Q: What are the two sequences?

A: The target, a lipocalin-like domain-containing protein from Akkermansia, is: MKFSLFLPALFLLAASCSMQPTPARLSGSWIQPVPGQPGHVQGMQLLPDGRAVSINMHTLLYQGWQLDGSRLILTGKSMGNGNSSLFTATSTIDSLSRNTLILNTDGTREIYTRMTDADGR

The starting binder, a nanobody numbered sequentially along its chain, is: EVQLQASGGGLVQAGGSLRLSCAASRSIYSFDMMGWYRQAPGKQRELVASIFFRGITAYPDSVKGRFAISRDNAENTVYLQMNSLKPEDTAVYYCNTETFNGDEFWGQGTQVTVSS

Predicted structure:
């Protein structure tokens, strides 16, 4: 006879505020630090008209973006050693807040922070 | 300075498989991209697989569907799984990386020989 104590586990998942993704909410510049290189960032600028621009990257050159439900679809050109090809990359938006974007691409999570105008001045 | 060590080459029959490894001296997330290239005698070096910072992969048509690049962050290693090997896949295989600064580093080659 096995008697298990079930802890009452009404954990409210703190659904920490993840906004519904919309193009307006995703528009902007999103950066993350480069590991092992203090002071260096890379990322993407998502423009309201569907254009995308790489920030401090030279092998993955974004050209466009679109939103499909909770999926962010990026297009562009990949370059390496003088070779280039067109790519399409799809990420799931795991979280979106005013200043944080978390993308999941094939199990790899990337945490981006919105670049403010103060960073640009 | 980045050091890359490629390994896993060998002799294999046509239709067989090999897995190449490329161990890096730094976290692979510090790289903008990692790639595998090959060079057969008398031929130009050609790209056969790339993996970019965000996990995006790219392959030329000659190997698409047969080769798969992957990475293991805990081991600081990138892999090339080569399936359905053909005699024309015989080459020296090199791994390389580019940092976000645009610096390029190459490993020593590992020989892959596919016999009919």
């Amino acid at each position: 006879m096995k008697f298990s104590l079930f802890l009452p586990a009404l954990f409210l998942l703190a659904a920490s505020c993840s906004m519904q993704p919309t193009p307006a909410r995703l528009s902007g510049s999103w950066i993350q630090p480069v590991p092992g290189q203090p002071g260096h960032v890379q990322g993407m600028q998502l423009l309201p008209d569907g254009r995308a621009v790489s920030i401090n990257m030279h092998t993955l050159l974004y050209q466009g973006w679109q939103l499909d439900g909770s999926r962010l679809i990026l297009t562009g050109k990949s370059m390496g050693n003088g070779n280039s090809s067109l790519f399409t990359a799809t990420s799931t938006i795991d979280s979106l807040s005013r200043n944080t974007l978390i993308l999941n691409t094939d199990g790899t999570r990337e945490i981006y922070t919105r670049m403010t105008d103060a960073d640009g001045r | 300075e980045v050091q890359l060590q490629a390994s896993g080459g060998g002799l294999v029959q046509a239709g067989g498989s090999l897995r190449l490894s490329c161990a890096a001296s730094r976290s692979i997330y510090s790289f903008d991209m990692m790639g595998w290239y090959r060079q057969a005698p008398g031929k130009q070096r050609e790209l056969v697989a790339s993996i970019f910072f965000r996990g995006i992969t790219a392959y030329p048509d000659s190997v698409k569907g047969r080769f798969a690049i992957s990475r293991d962050n805990a081991e600081n290693t990138v892999y090339l799984q080569m399936n359905s090997l053909k005699p024309e896949d015989t080459a020296v295989y090199y791994c390389n990386t580019e940092t976000f600064n645009g610096d390029e580093f190459w490993g020593q080659g590992t020989q892959v020989t596919v016999s009919s």

Q: Where does it sit?

A: It is modelled against target strands bearing L60, S78, F87 and E110, and neighbouring loops bearing V34, H58, T59 and N81. All structures and binding effects here are computed, not measured.

Q: The binder's F52, in CDR2, rests on target T59, L60 and S78. Where does F52L stand against the starting design?

A: Behind it in predicted binding. No reliable pose emerges. Branched leucine may fill this spot less well than a flat ring.

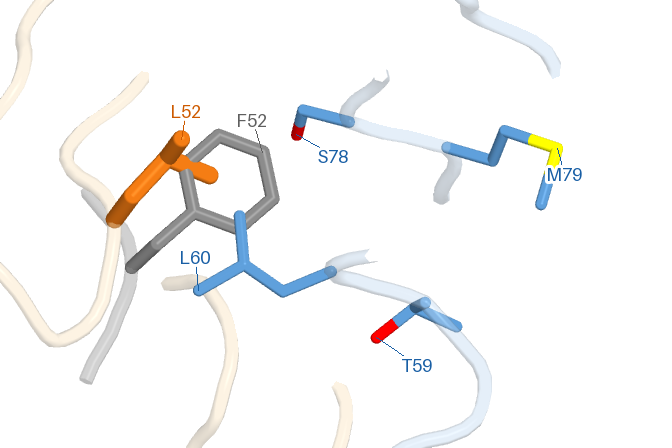
F52L beside target T59, L60 and S78, with the old side chain gray, the new one orange and target residues blue. Each close-up shows one of several predicted models, with close polar atoms joined by dashes; the text counts only contacts that most of the models share.

Q: D32, in CDR1, hydrogen-bonds to target T59 and the backbone of H58 and T59. What does D32Y do to affinity?

A: It lowers predicted affinity, and the binder's placement becomes uncertain. Tyrosine is probably too bulky for such close approach to the backbone.

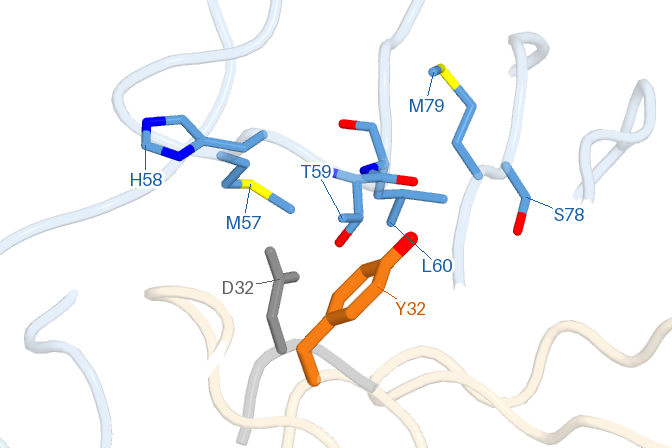
D32Y beside target M57, H58 and T59.

Q: Would F52H, at the ring lying on target T59, L60 and S78, destabilise the complex?

A: No, the complex is predicted to be stabilised, making this the best design so far. Histidine keeps those contacts and adds hydrogen bonds to target T59, its backbone, and S78. A polar ring seems to suit these two hydroxyls.

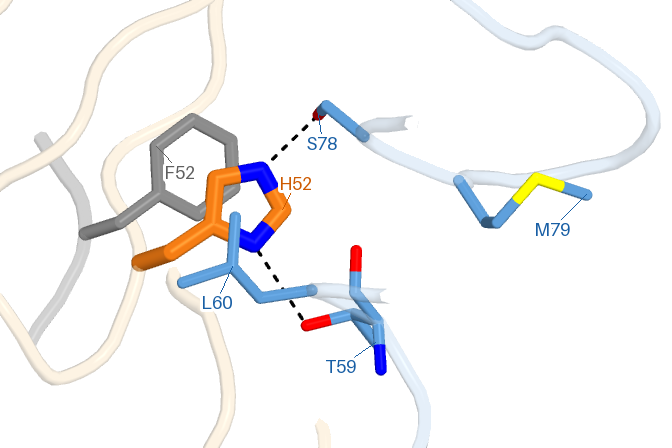
F52H beside target T59, L60 and S78.

Q: Binder Y29 now touches target P35, D32 bonds to H58 and T59, F53 touches Q32 and P35, and F100 touches V34 and Q42 while bonding to H58. Where does Y29R/D32F/F53T/F100R stand?

A: Far behind the best design so far in predicted binding, without a dependable pose. D32F echoes the bulky D32Y, but no single mutation can be blamed.

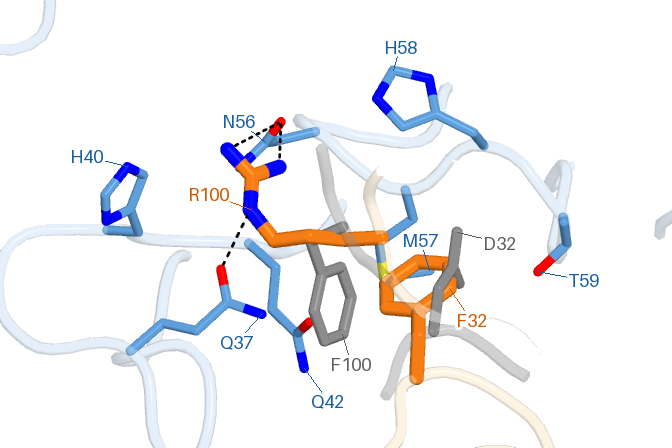
F100R and D32F near target Q42, M57, H58 and T59.

Q: E98, in CDR3, leans on target T59. What does E98H do to affinity?

A: It leaves predicted affinity about unchanged, so E98 stays. Histidine also leans on T59, while the binder's H52 loses its bond to that residue's backbone. The acidic charge seems unimportant here.

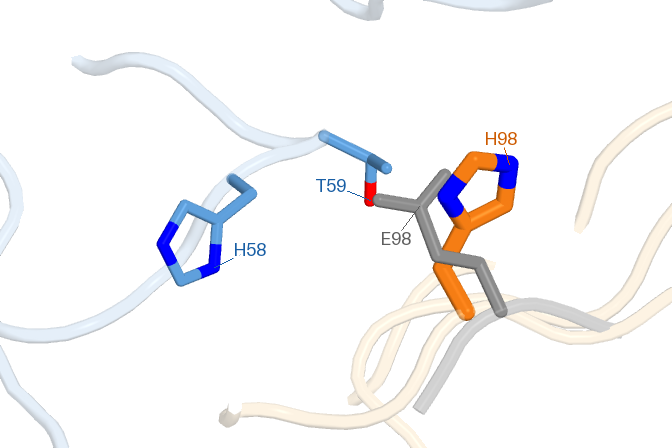
E98H beside target H58 and T59.

Q: F53, in CDR2, lies against target Q32 and P35. Would F53W destabilise the complex?

A: Yes, it is likely destabilised. The model finds no convincing pose, perhaps because the larger ring lacks room.

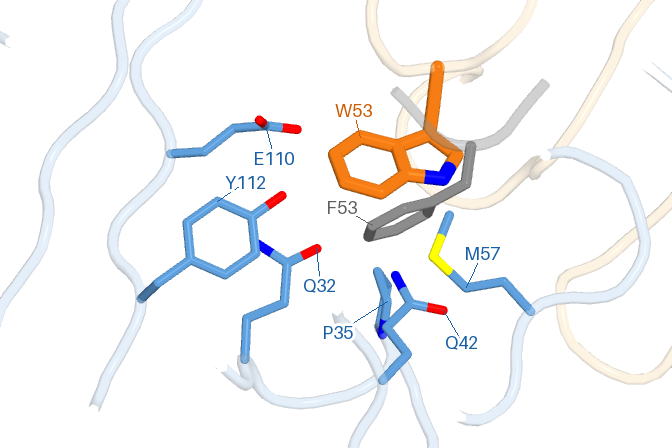
F53W near target Q32, P35 and E110.

Q: R54, also in CDR2, forms a salt bridge with target E110 and hydrogen bonds with Y62, S91 and Y112. Where does R54P stand?

A: Far ahead in predicted binding, and it becomes the best design so far. Proline trades those polar contacts for packing against target M57 and L60. Binder I56 also reaches target Y62, and the backbone of binder L47 bonds to target N83. Proline may stiffen the loop in a shape that fits this hydrophobic patch.

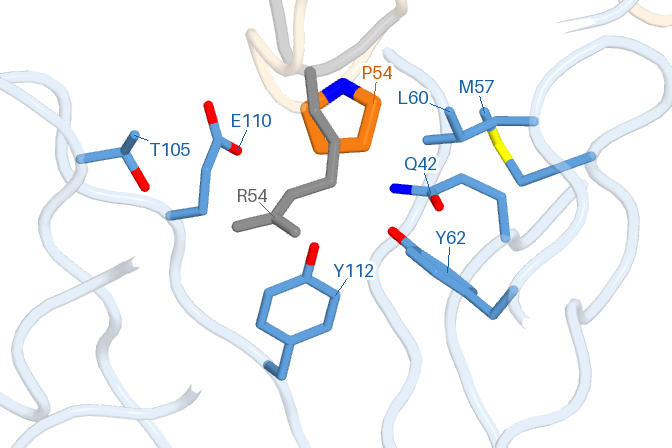
R54P among target M57, L60, Y62 and E110.

Q: I56, further along CDR2, nestles among target L60, Y62, F87 and A89. What does I56A do to affinity?

A: It sharply lowers predicted affinity. Of those partners, alanine reaches only L60, probably leaving a hydrophobic hollow unfilled.

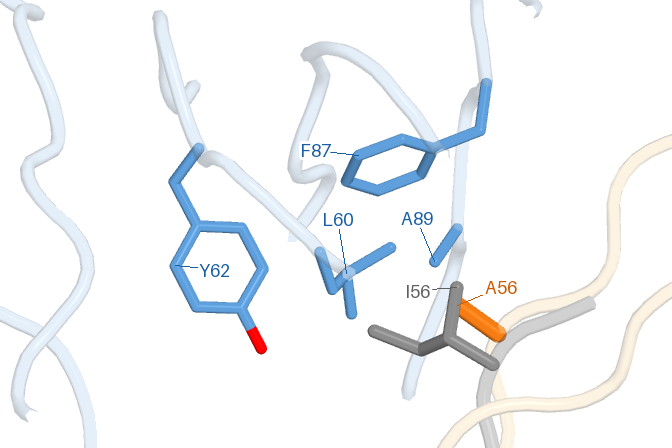
I56A beside target L60, Y62, F87 and A89.

Q: Binder Y29 touches target P35, the backbone of S30 bonds to Q37, P54 rests on M57 and L60, and T57 grazes F87. Would Y29N/S30V/P54L/T57I destabilise the complex?

A: Yes, the prediction is a large destabilisation. Binder N29 and V30 make no lasting contact, I57 still only grazes target F87, and L54 lies against target E110. Binder D32 also loses its bonds to the target backbone. Giving up proline may contribute, but this mutant cannot isolate it.

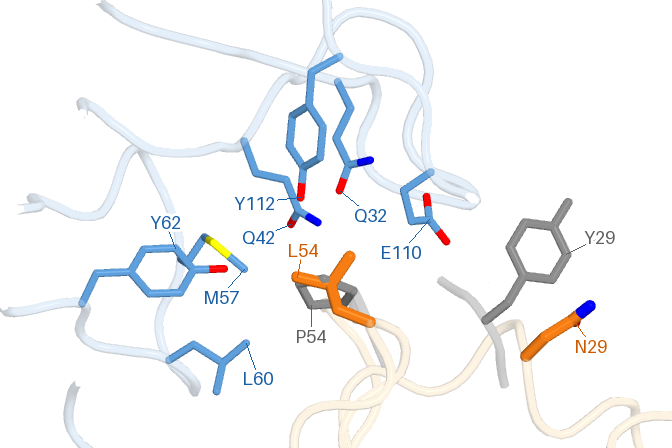
P54L and Y29N near target M57, L60 and E110.

Q: F100, in CDR3, covers target V34, Q42 and M57, and its backbone bonds to H58. Where does F100L stand?

A: Far behind the best design so far in modelled binding. Of those contacts, leucine keeps only V34. Spanning this patch probably takes the breadth of a ring.

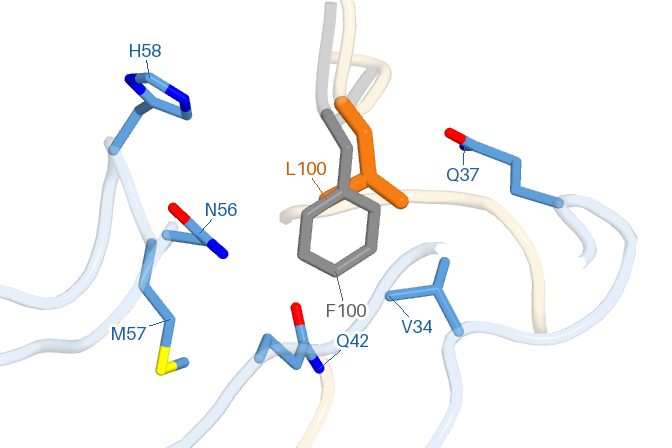
F100L beside target V34, Q42, M57 and H58.

Q: Binder H52 touches target L60 and hydrogen-bonds to T59 and S78. What does H52M do to affinity?

A: Predicted affinity falls steeply, and no clear pose remains. Methionine offers neither the ring nor its hydrogen bonding, which likely explains the loss.

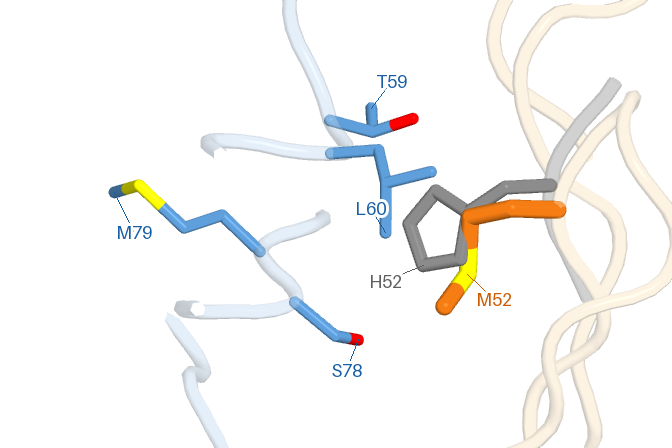
H52M beside target T59, L60 and S78.

Q: Binder D32 touches target M57 and bonds to T59 and the H58 and T59 backbone. Would D32N destabilise the complex?

A: No, it is likely stabilised, and this becomes the best design so far. Asparagine hydrogen-bonds to target H58 and T59. Elsewhere, binder R71 gains a bond to target T108, while binder Y29 leaves target P35. A small polar side chain seems to fit without needing a charge, though the contacts do not clearly explain the gain.

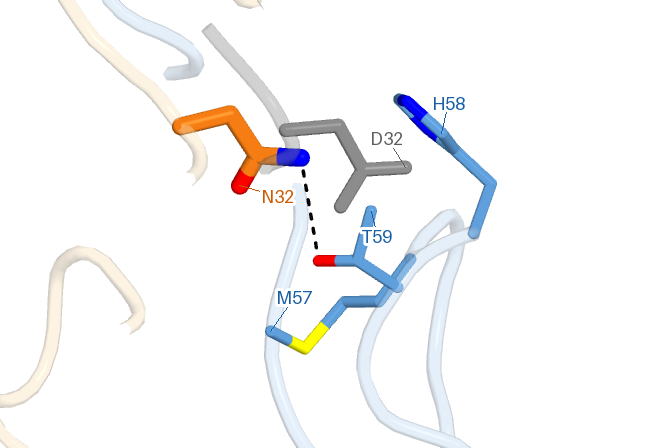
D32N beside target M57, H58 and T59.

Q: G55, in CDR2, only brushes target T105 and T108. Where does G55H stand?

A: Far behind in predicted binding, with no trustworthy pose. A side chain may crowd the target, or the loop may need backbone angles that favor glycine.

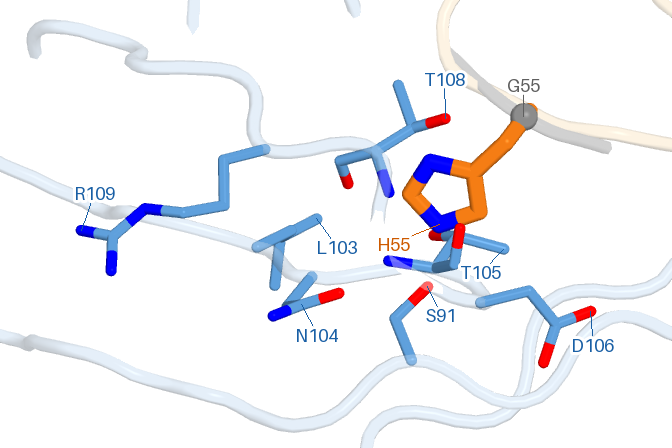
G55H, laid onto the earlier design's pose, near target T105 and T108.

Q: Binder H52 still bonds to target T59 and S78 and touches L60. What does H52K do to affinity?

A: It greatly lowers computed affinity. The binder adopts a different pose, with lysine touching target S78 and bonding to N83 and S85. Hydrogen bonding alone seems insufficient, since leucine, methionine and lysine all lack a ring and all lose ground here.

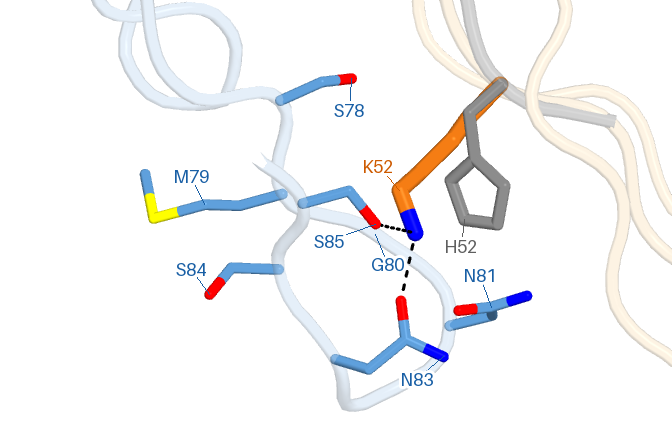
H52K near target S78, N83 and S85, with the old binder laid onto the new pose.

Q: Would G55I, at the glycine skirting target T105 and T108, destabilise the complex?

A: Yes, severely, according to the prediction, and the pose is unresolved. With two unlike side chains faring poorly, the likely issue is having a bulky one at all.

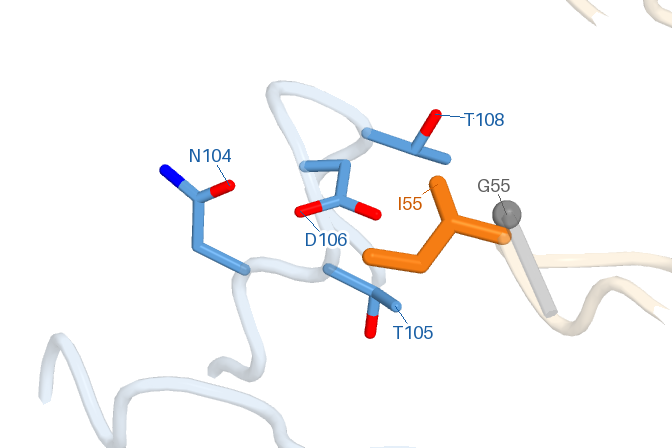
G55I, laid onto the earlier design's pose, near target T105 and T108.

Q: Binder I28 and Y29, in CDR1, have no stable target contact, N32 bonds to target H58 and T59, and E104, in CDR3, grazes target N81. Where does I28L/Y29R/N32D/E104S stand?

A: Ahead of the best design so far in predicted binding, so all four are kept. Binder R29 forms a salt bridge with target E110, D32 bonds to T59, and L28 stays out of contact. Binder S104 and E98 both bond to target N81. These new polar contacts plausibly help, but the credit cannot be divided, and nothing shows that returning to aspartate helps by itself.

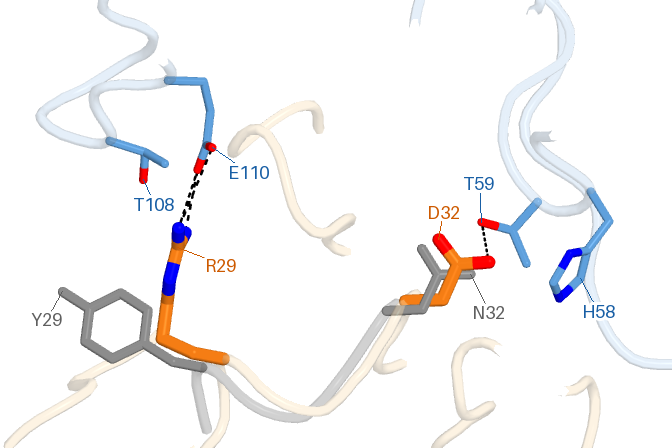
N32D and Y29R near target H58, T59, T108 and E110.

Q: Which design is best overall?

A: That mutant, which carries I28L/Y29R/F52H/R54P/E104S relative to the start. It has a confidently modelled interface and is predicted to bind far better than the starting design.

Its sequence is: EVQLQASGGGLVQAGGSLRLSCAASRSLRSFDMMGWYRQAPGKQRELVASIHFPGITAYPDSVKGRFAISRDNAENTVYLQMNSLKPEDTAVYYCNTETFNGDSFWGQGTQVTVSS

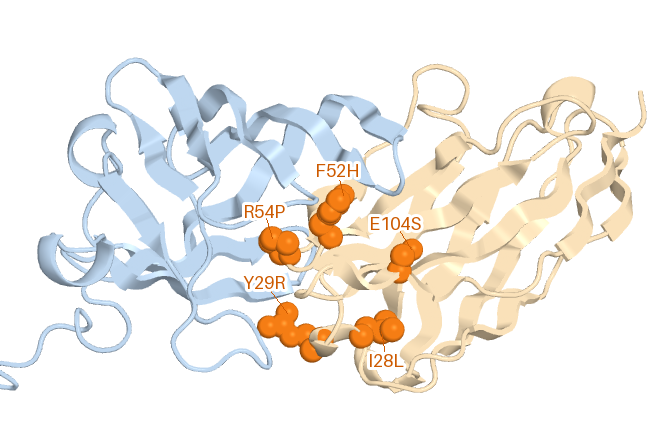
The final complex, with the target pale blue, the binder pale orange and side chains that differ from the start as orange spheres.

Q: What does this target want from a binder?

A: The predictions favor a CDR2 with histidine at 52, bonding to target T59 and S78, proline at 54 against target L60, and isoleucine at 56 filling the patch of target L60, Y62, F87 and A89. They also favor glycine at binder position 55, phenylalanine at 53 and 100 near target P35 and V34, and a small polar residue, aspartate or asparagine, at 32 beside target T59. Arginine at 29 facing target E110 and serine at 104 facing target N81 appear useful, though supported only in combination.

The predictions weigh against bulk at binder positions 32 and 55, tryptophan at 53, shrinking 56, and giving up the ring at 52 or 100.